Q: The surface this binder covers is made largely of loops, with exposed aromatic rings among charged side chains. It belongs to a septal ring lytic transglycosylase RlpA family protein from Paenimyroides ceti.

The target sequence is: MNLRYNPILLILISFIFIGCKSTQNKSKTSFKSEVFACYYHDKFNGRKTASGAKFSNHKLTAAHKTLAFGTKLRVTNVVNNKSVDVIVNDRGPFSKGLELDLSKKAFMKITDDKKHGRLKVTIEKLN

The starting 75-residue, three-helix minibinder is: SKEELIKEMRKEFEEFKKEFLEKFKKNIEEGDKELLKIFDEFAELVEKFTDEDIKLELIFFMRELAREWHKLKNQ

Structure prediction before any mutation:
């Protein structure tokens, strides 16, 4: 089906307008021992993060929905126990079931398989 | 075409962004709460698309909204 003539375009417009409305979507999060992380597509390189920084998949950074910019996290892959330290400088992720987006460099330092698109990790705030 | 769809999506996003920033510029606490709800709604929306370029544009929009909101809060 051609996306130009897809009724999904009309649904998209409705969702953008509805985003101005207050809707109930409640999620309570205490300290999580295991969560999922993904990494940024290379098309993000050079774009501004939510903090205003220039994004690079070659730096050690992360996105989180609520943690203050500048927060330092130790992210540990639960499968192989490899860790990487990252600085939160962006908002997100905006995909269901993810707690954290990592720069590609950070992700690849701890991945147990380069073919994995997401990792089960623990997150420790270092301040 | 996909390019025309993305252009229309950008136009709608610009209007949405403007409305959000104007509505909440004098009520930061409510803007913060609403932004988190918007993030969750967009996560559901992104999941409905299979085209990676469309998904990426939606994600770009949300980071742009978050950046503009952060900038407004710190002025």

How are variants judged?

A: Each is compared with the parent, the best design so far. All structures and outcomes are computed predictions, untested by experiment. Substituted residues are always the binder's, and the partners they touch are the target's.

Q: Binder Ala43, in helix 2, rests on target Phe94 and Ser95; Ser1 has no steady partner. Would you expect p.Ser1Gln + p.Ala43Trp to help engagement?

A: No, it should greatly hinder it. Tryptophan keeps both partners, but binder Glu44 and Glu47 lose target Lys96, perhaps displaced by its bulk.

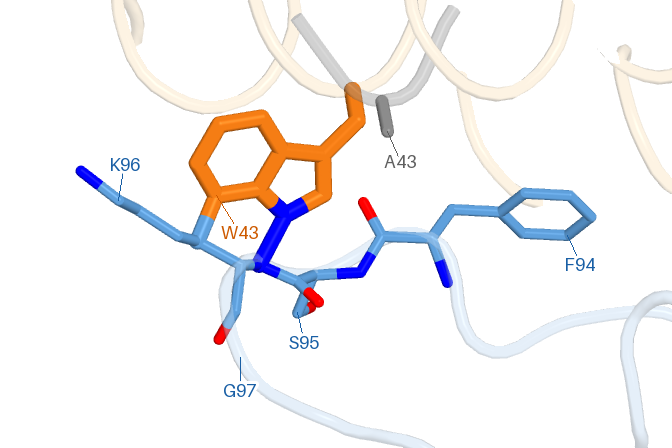
p.Ala43Trp near target Phe94, Ser95 and Lys96, with the old side chain gray, the new orange and target residues blue. Only one of the repeated predictions is pictured each time, with dashes for its possible hydrogen bonds; the text counts only contacts that most of the models share.

Q: In helix 3, Arg63 bonds with target Tyr40, Asp90, Asp101 and the Arg91 backbone, while Phe60 meets Phe44 and Arg47. Binder Glu41 grazes the target and Leu5 is free. Does p.Leu5Met + p.Glu41Tyr + p.Phe60Leu + p.Arg63Tyr enhance affinity?

A: No, predicted affinity is greatly diminished, and no reliable binding arrangement emerges. Losing the salt bridges is one plausible cause.

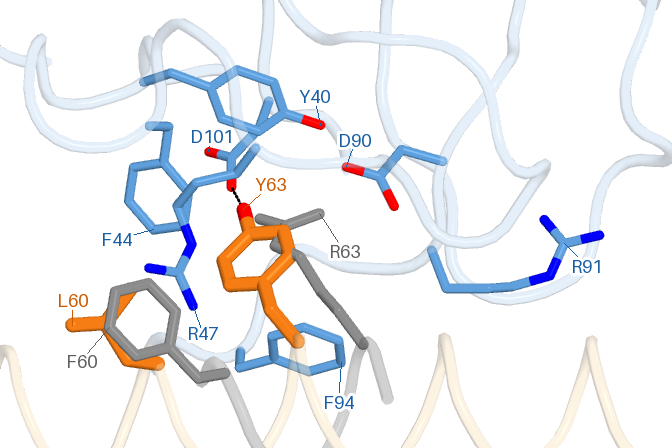
p.Arg63Tyr and p.Phe60Leu near target Phe44, Arg47 and Asp90.

Q: Starting from the same Ala43 and Arg63 contacts, does p.Ala43Glu + p.Arg63Lys bind more or less avidly?

A: More avidly, the predictions suggest, so it becomes the parent. Glu43 adds a salt bridge to target Lys65, while Lys63 keeps Asp90 and the Arg91 backbone but releases Tyr40 and Asp101. The new charge pair may help, though neither substitution is isolated.

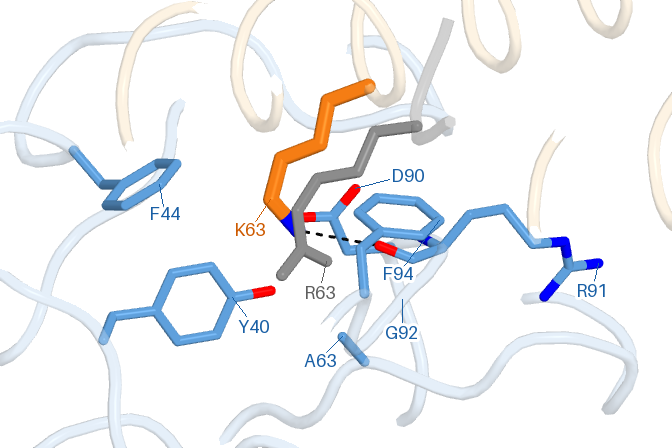
p.Arg63Lys near target Asp90, Arg91 and Phe94.

Q: Binder Phe39 lies against target Arg91 and Phe94, Leu56 against His41 and Phe44, and Arg67 along Lys48 to Ala50; Glu41 grazes Ile16. Is p.Phe39Ile + p.Glu41Val + p.Leu56Asn + p.Arg67Lys going to bind worse?

A: Yes, it is predicted to bind far worse, with no dependable placement. Shrinking one hydrophobic contact and making another polar may both hurt.

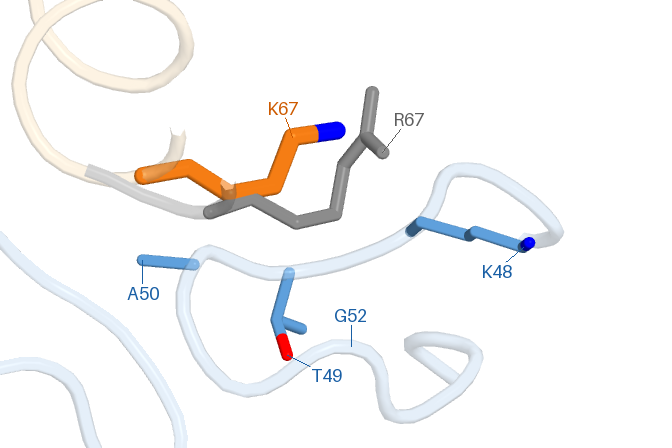
p.Arg67Lys near target Lys48, Thr49 and Ala50.

Q: In helix 2, Leu36 touches target Thr66 and Glu44 pairs with Lys96. Does p.Leu36Phe + p.Glu44Gln bind more tightly than the parent?

A: No, about as tightly in the model, so the parent stays. Phe36 keeps Thr66 and Gln44 loses Lys96. The binder shifts, and new contacts with target Ile8, Ile11 and the Lys96 backbone may compensate.

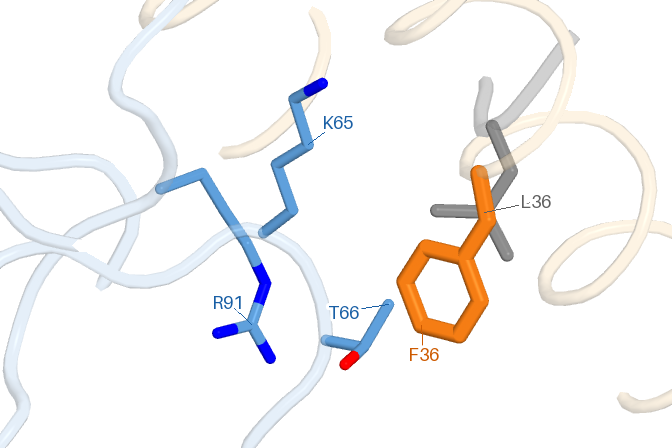
p.Leu36Phe near target Lys65 and Thr66.

Q: Met9 and Phe24, in helix 1, lack steady partners. Is p.Met9Leu + p.Phe24Gln likely to strengthen binding?

A: Yes, that is the prediction, and both carry forward. The binder repositions, but Leu9 only brushes target Ile8 and Gln24 stays free, so the contacts leave the gain unexplained.

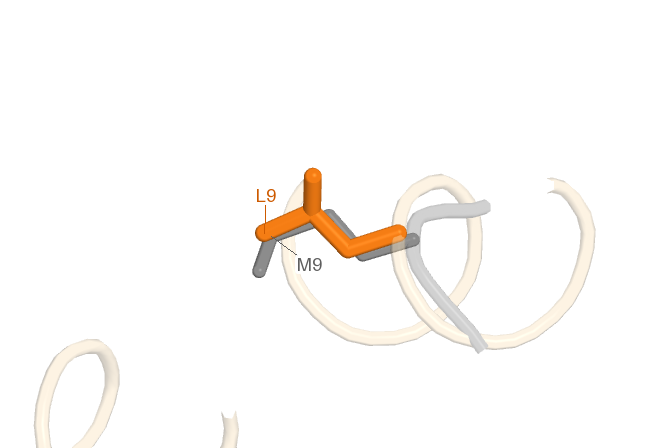
p.Met9Leu, with no target residue close enough to draw.

Q: Leu56 touches target His41 and Phe44, and Lys63 pairs with Asp90. Would you expect p.Leu56Ile + p.Lys63Glu to help?

A: No, it should severely hinder engagement. Ile56 loses Phe44, and Glu63 puts a negative charge beside Asp90, probably turning attraction into repulsion.

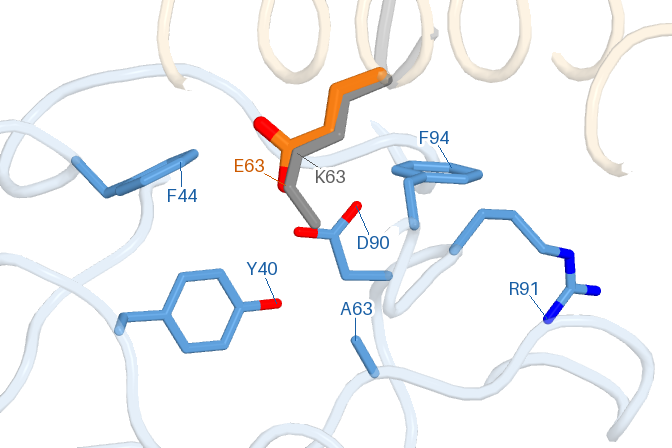
p.Lys63Glu near target Phe44 and Asp90.

Q: Ile38, in helix 2, makes no lasting target contact. Does p.Ile38Val show enhanced affinity?

A: No, computed affinity is comparable, and the parent stays. Valine also lacks a partner, which probably makes the lost methyl group unimportant.

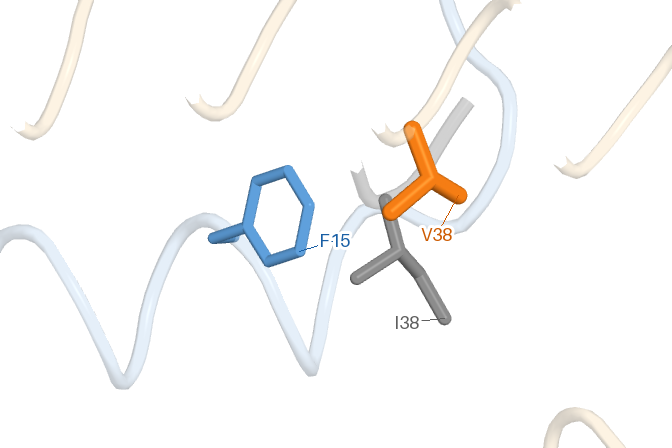
p.Ile38Val with target Phe15.

Q: Glu47 touches target Lys96, and Lys63 holds Asp90. After p.Glu47Asp + p.Lys63Arg, is binding more or less avid?

A: Less avid, by prediction. Asp47 still reaches Lys96 and Arg63 regains Tyr40 and Asp101, so the contacts do not explain the decline. A richer network need not mean a better design.

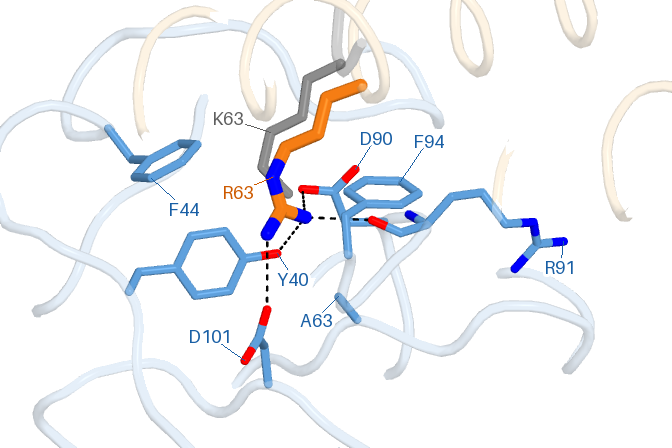
p.Lys63Arg near target Tyr40, Asp90 and Asp101.

Q: Met62, in helix 3, leans on target Phe94. Is p.Met62Ile going to bind worse?

A: No, it is predicted to bind better and becomes the parent. Ile62 keeps Phe94, while target Lys96 gains a backbone hydrogen bond from binder Glu43 and a salt bridge from Glu47. The stiffer, branched side chain may seat this loop better.

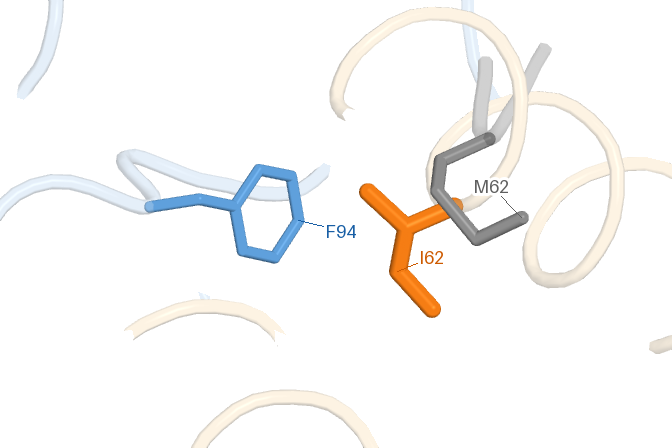
p.Met62Ile beside target Phe94.

Q: Binder Leu5 now touches target Ile8, Glu12 touches Leu12, Asp53 pairs with Lys43, and Ile62 meets Phe94. Does p.Leu5Asn + p.Glu12Tyr + p.Asp53Pro + p.Ile62Thr bind more tightly?

A: No, far less tightly as modelled. The binder shifts and Tyr12 bonds to the target Leu3 backbone, but Asn5 and Pro53 lose their partners. Target Phe94 keeps Thr62 yet loses binder Ile59 and Lys63, so poorer burial of that ring may contribute.

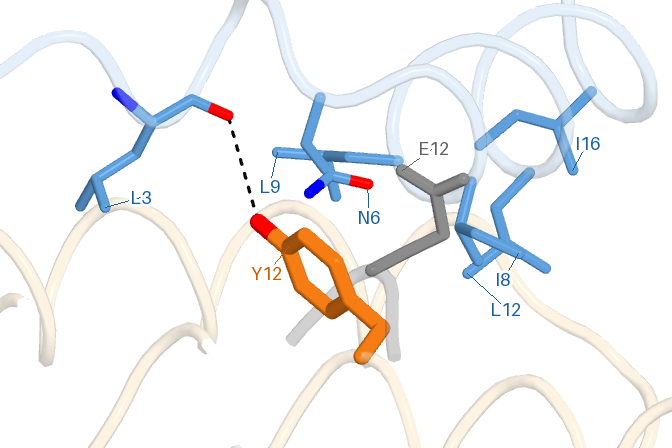
p.Glu12Tyr near target Leu3, Ile8 and Leu12.

Q: Phe39, in helix 2, nestles against target Lys65, Arg91 and Phe94. Is p.Phe39Met likely to strengthen binding?

A: No, it is expected to weaken it greatly. Methionine keeps those partners, but the binder moves and its Glu47 loses the Lys96 salt bridge. A flat ring probably suits these cationic and aromatic neighbours better than a flexible chain.

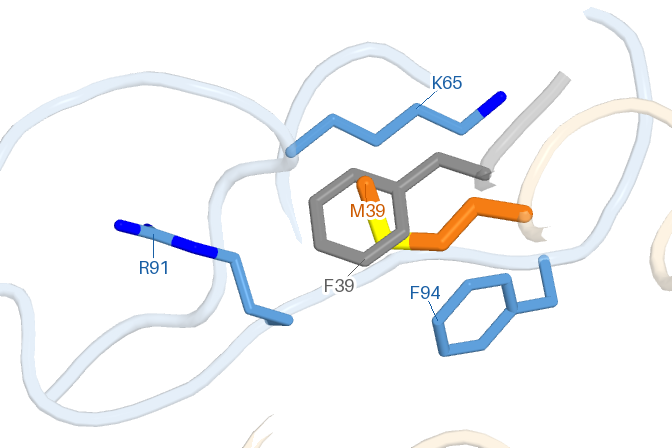
p.Phe39Met among target Lys65, Arg91 and Phe94.

Q: Ile62 meets target Phe94, and His70 meets Ser51 and Phe69. Would you expect p.Ile62Pro + p.His70Gln to help?

A: No, it should hinder engagement badly. In the shifted complex, Pro62 still touches Phe94, while Gln70 only skims Phe69. Proline may distort helix 3.

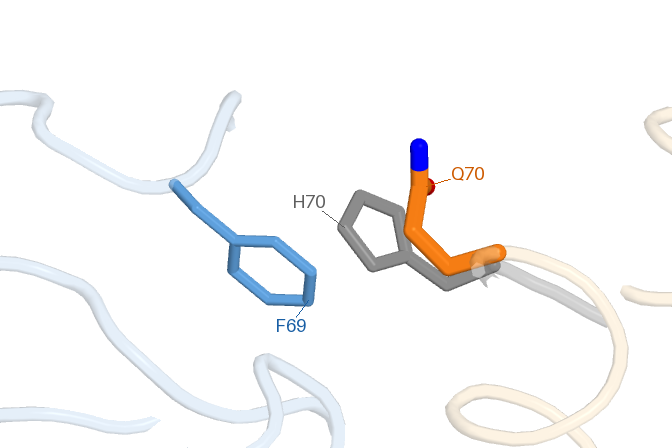
p.His70Gln near target Phe69, with the old binder overlaid on the new pose.

Q: Glu47 pairs with target Lys96 and Phe60 covers Phe44 and Arg47; binder Phe13 and Glu34 are free. Does p.Phe13Tyr + p.Glu34Lys + p.Glu47Ile + p.Phe60Tyr enhance affinity?

A: No, predicted affinity is sharply diminished. Tyr60 adds a hydrogen bond to the target Lys43 backbone and Lys34 grazes Gly19, but Ile47 abandons Lys96. That loss may matter, though the four effects cannot be separated.

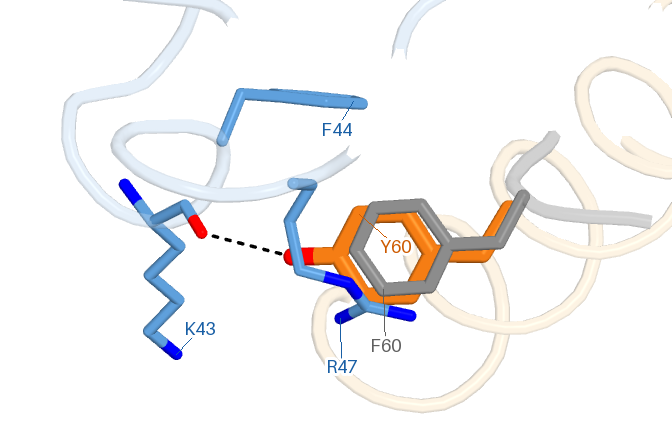
p.Phe60Tyr near target Lys43, Phe44 and Arg47.

Q: Arg67 hydrogen-bonds to the target Lys48 backbone, and Glu47 holds Lys96. Does p.Glu47Ala + p.Arg67Asp bind more or less avidly?

A: Far less avidly, the model suggests, with no trustworthy placement. Alanine cannot form a salt bridge, and aspartate lacks arginine's reach and hydrogen-bond donors, so either could be responsible.

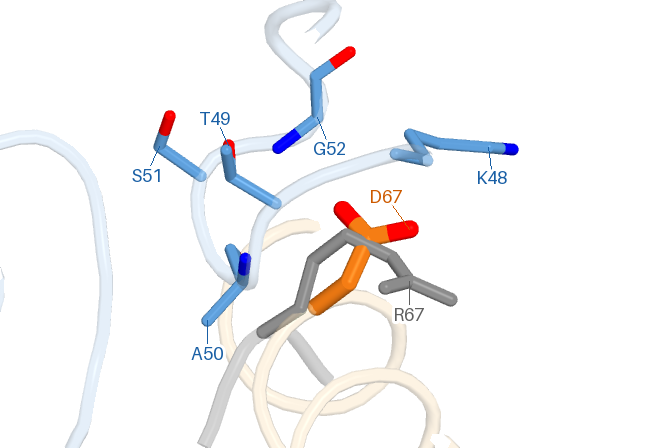
p.Arg67Asp near target Lys48, Ala50 and Gly52.

Q: Leu5 touches target Ile8, and Asp40 pairs with Lys65. Is p.Leu5Phe + p.Asp40Asn going to bind worse?

A: No, about equally by prediction, and the parent stays. Phe5 finds target Tyr5, and Asn40 hydrogen-bonds to Lys65, apparently an adequate replacement. Binder Glu47 loses its salt bridge here too, suggesting that bridge is dispensable.

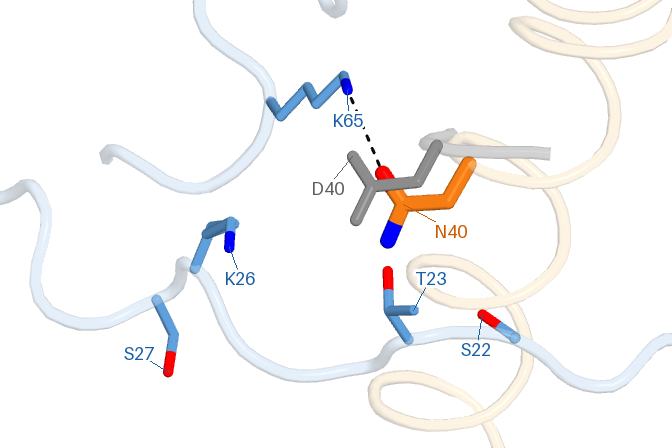
p.Asp40Asn near target Thr23 and Lys65.

Q: Leu56 touches target Lys43 and Phe44, Phe60 touches Phe44 and Arg47, Val46 grazes Phe94, and binder Ile38 is free. Does p.Ile38Val + p.Val46Ile + p.Leu56Ile + p.Phe60Leu bind more tightly?

A: Yes, more tightly as computed, so all four carry forward. Ile56 adds target His41, while the other three have unchanged contacts. The binder shifts, and its Arg67 bonds to the Thr49 backbone. Aliphatic side chains may fit better around Phe44, but no single substitution earns the credit.

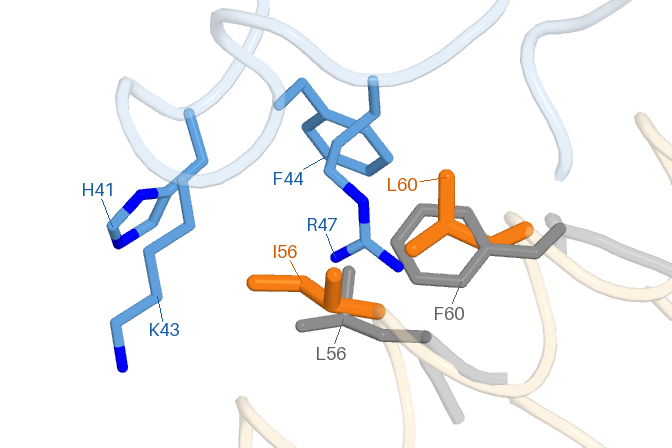
p.Leu56Ile and p.Phe60Leu near target His41, Phe44 and Arg47.

Q: Binder Glu41 and Phe42 now touch target Phe15, Glu44 is free, and Lys63 holds Asp90 and Phe94. Is p.Glu41Ser + p.Phe42Met + p.Glu44Arg + p.Lys63Arg likely to strengthen binding?

A: No, it is predicted to be neutral, and the parent stays. Contact with Phe15 fades, while Arg63 trades Phe94 for Tyr40 and keeps Asp90. Preserving that charge pair may cushion the changes.

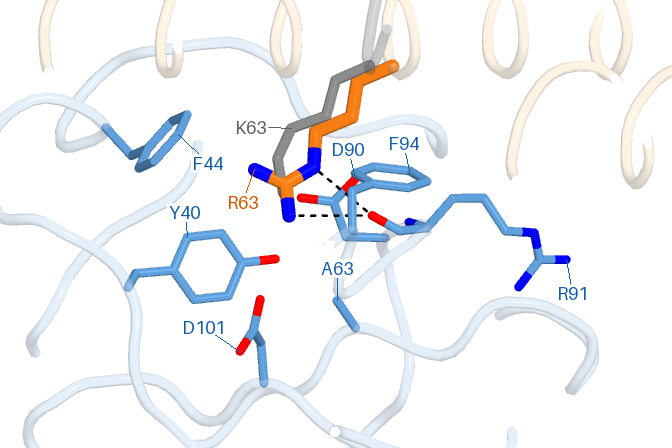
p.Lys63Arg near target Tyr40, Asp90 and Phe94.

Q: Glu12 rests on target Leu9 and Leu12, and Lys63 still pairs with Asp90. Would you expect p.Glu12Lys + p.Lys63Glu to help?

A: No, it should greatly hinder engagement. The binder moves, Lys12 merely brushes target Leu10, and Glu63 again sits near Asp90, probably repelling it.

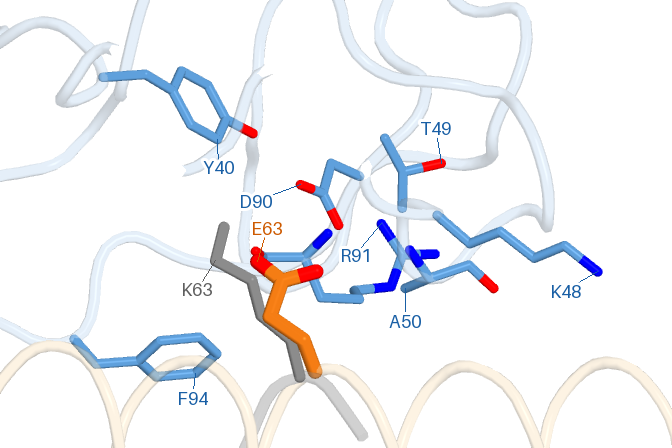
p.Lys63Glu near target Asp90 and Arg91.

Q: Which design comes out best overall?

A: The one carrying p.Met9Leu + p.Phe24Gln + p.Ile38Val + p.Ala43Glu + p.Val46Ile + p.Leu56Ile + p.Phe60Leu + p.Met62Ile + p.Arg63Lys. It is predicted to bind far better than the start, with a confidently modelled interface.

Its sequence is: SKEELIKELRKEFEEFKKEFLEKQKKNIEEGDKELLKVFDEFEELIEKFTDEDIKIELILFIKELAREWHKLKNQ

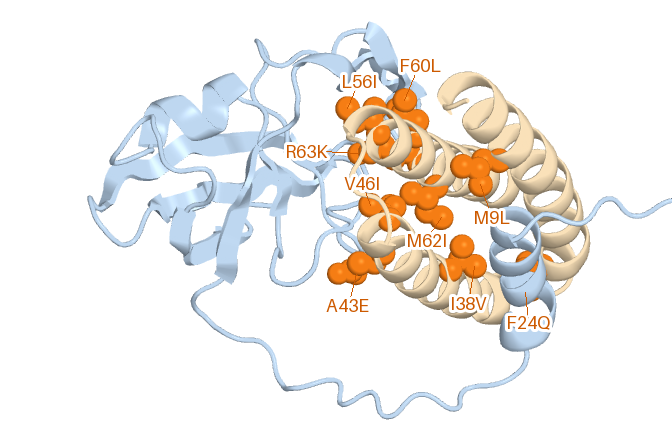
The final complex, target pale blue and binder pale orange, with side chains that differ from the start as orange spheres.

Q: What does this target want from a binder?

A: The predictions favor hydrophobic cover from helices 2 and 3 over two target rings. Phe94 takes an aromatic residue at binder position 39 and isoleucine at 62, both supported by single substitutions. Phe44 takes the binder's aliphatic Ile56, Ile59 and Leu60.

Around these, they favor a positive residue at binder position 63 facing target Asp90, with lysine faring at least as well as arginine. Glutamate at 43 suits target Lys65, and arginine at 67 suits the backbone around Lys48 and Thr49, although these preferences rest on combined substitutions.

They argue against methionine at binder position 39 and, less directly, acidic residues at 63 or 67, tryptophan at 43, and proline or threonine at 62.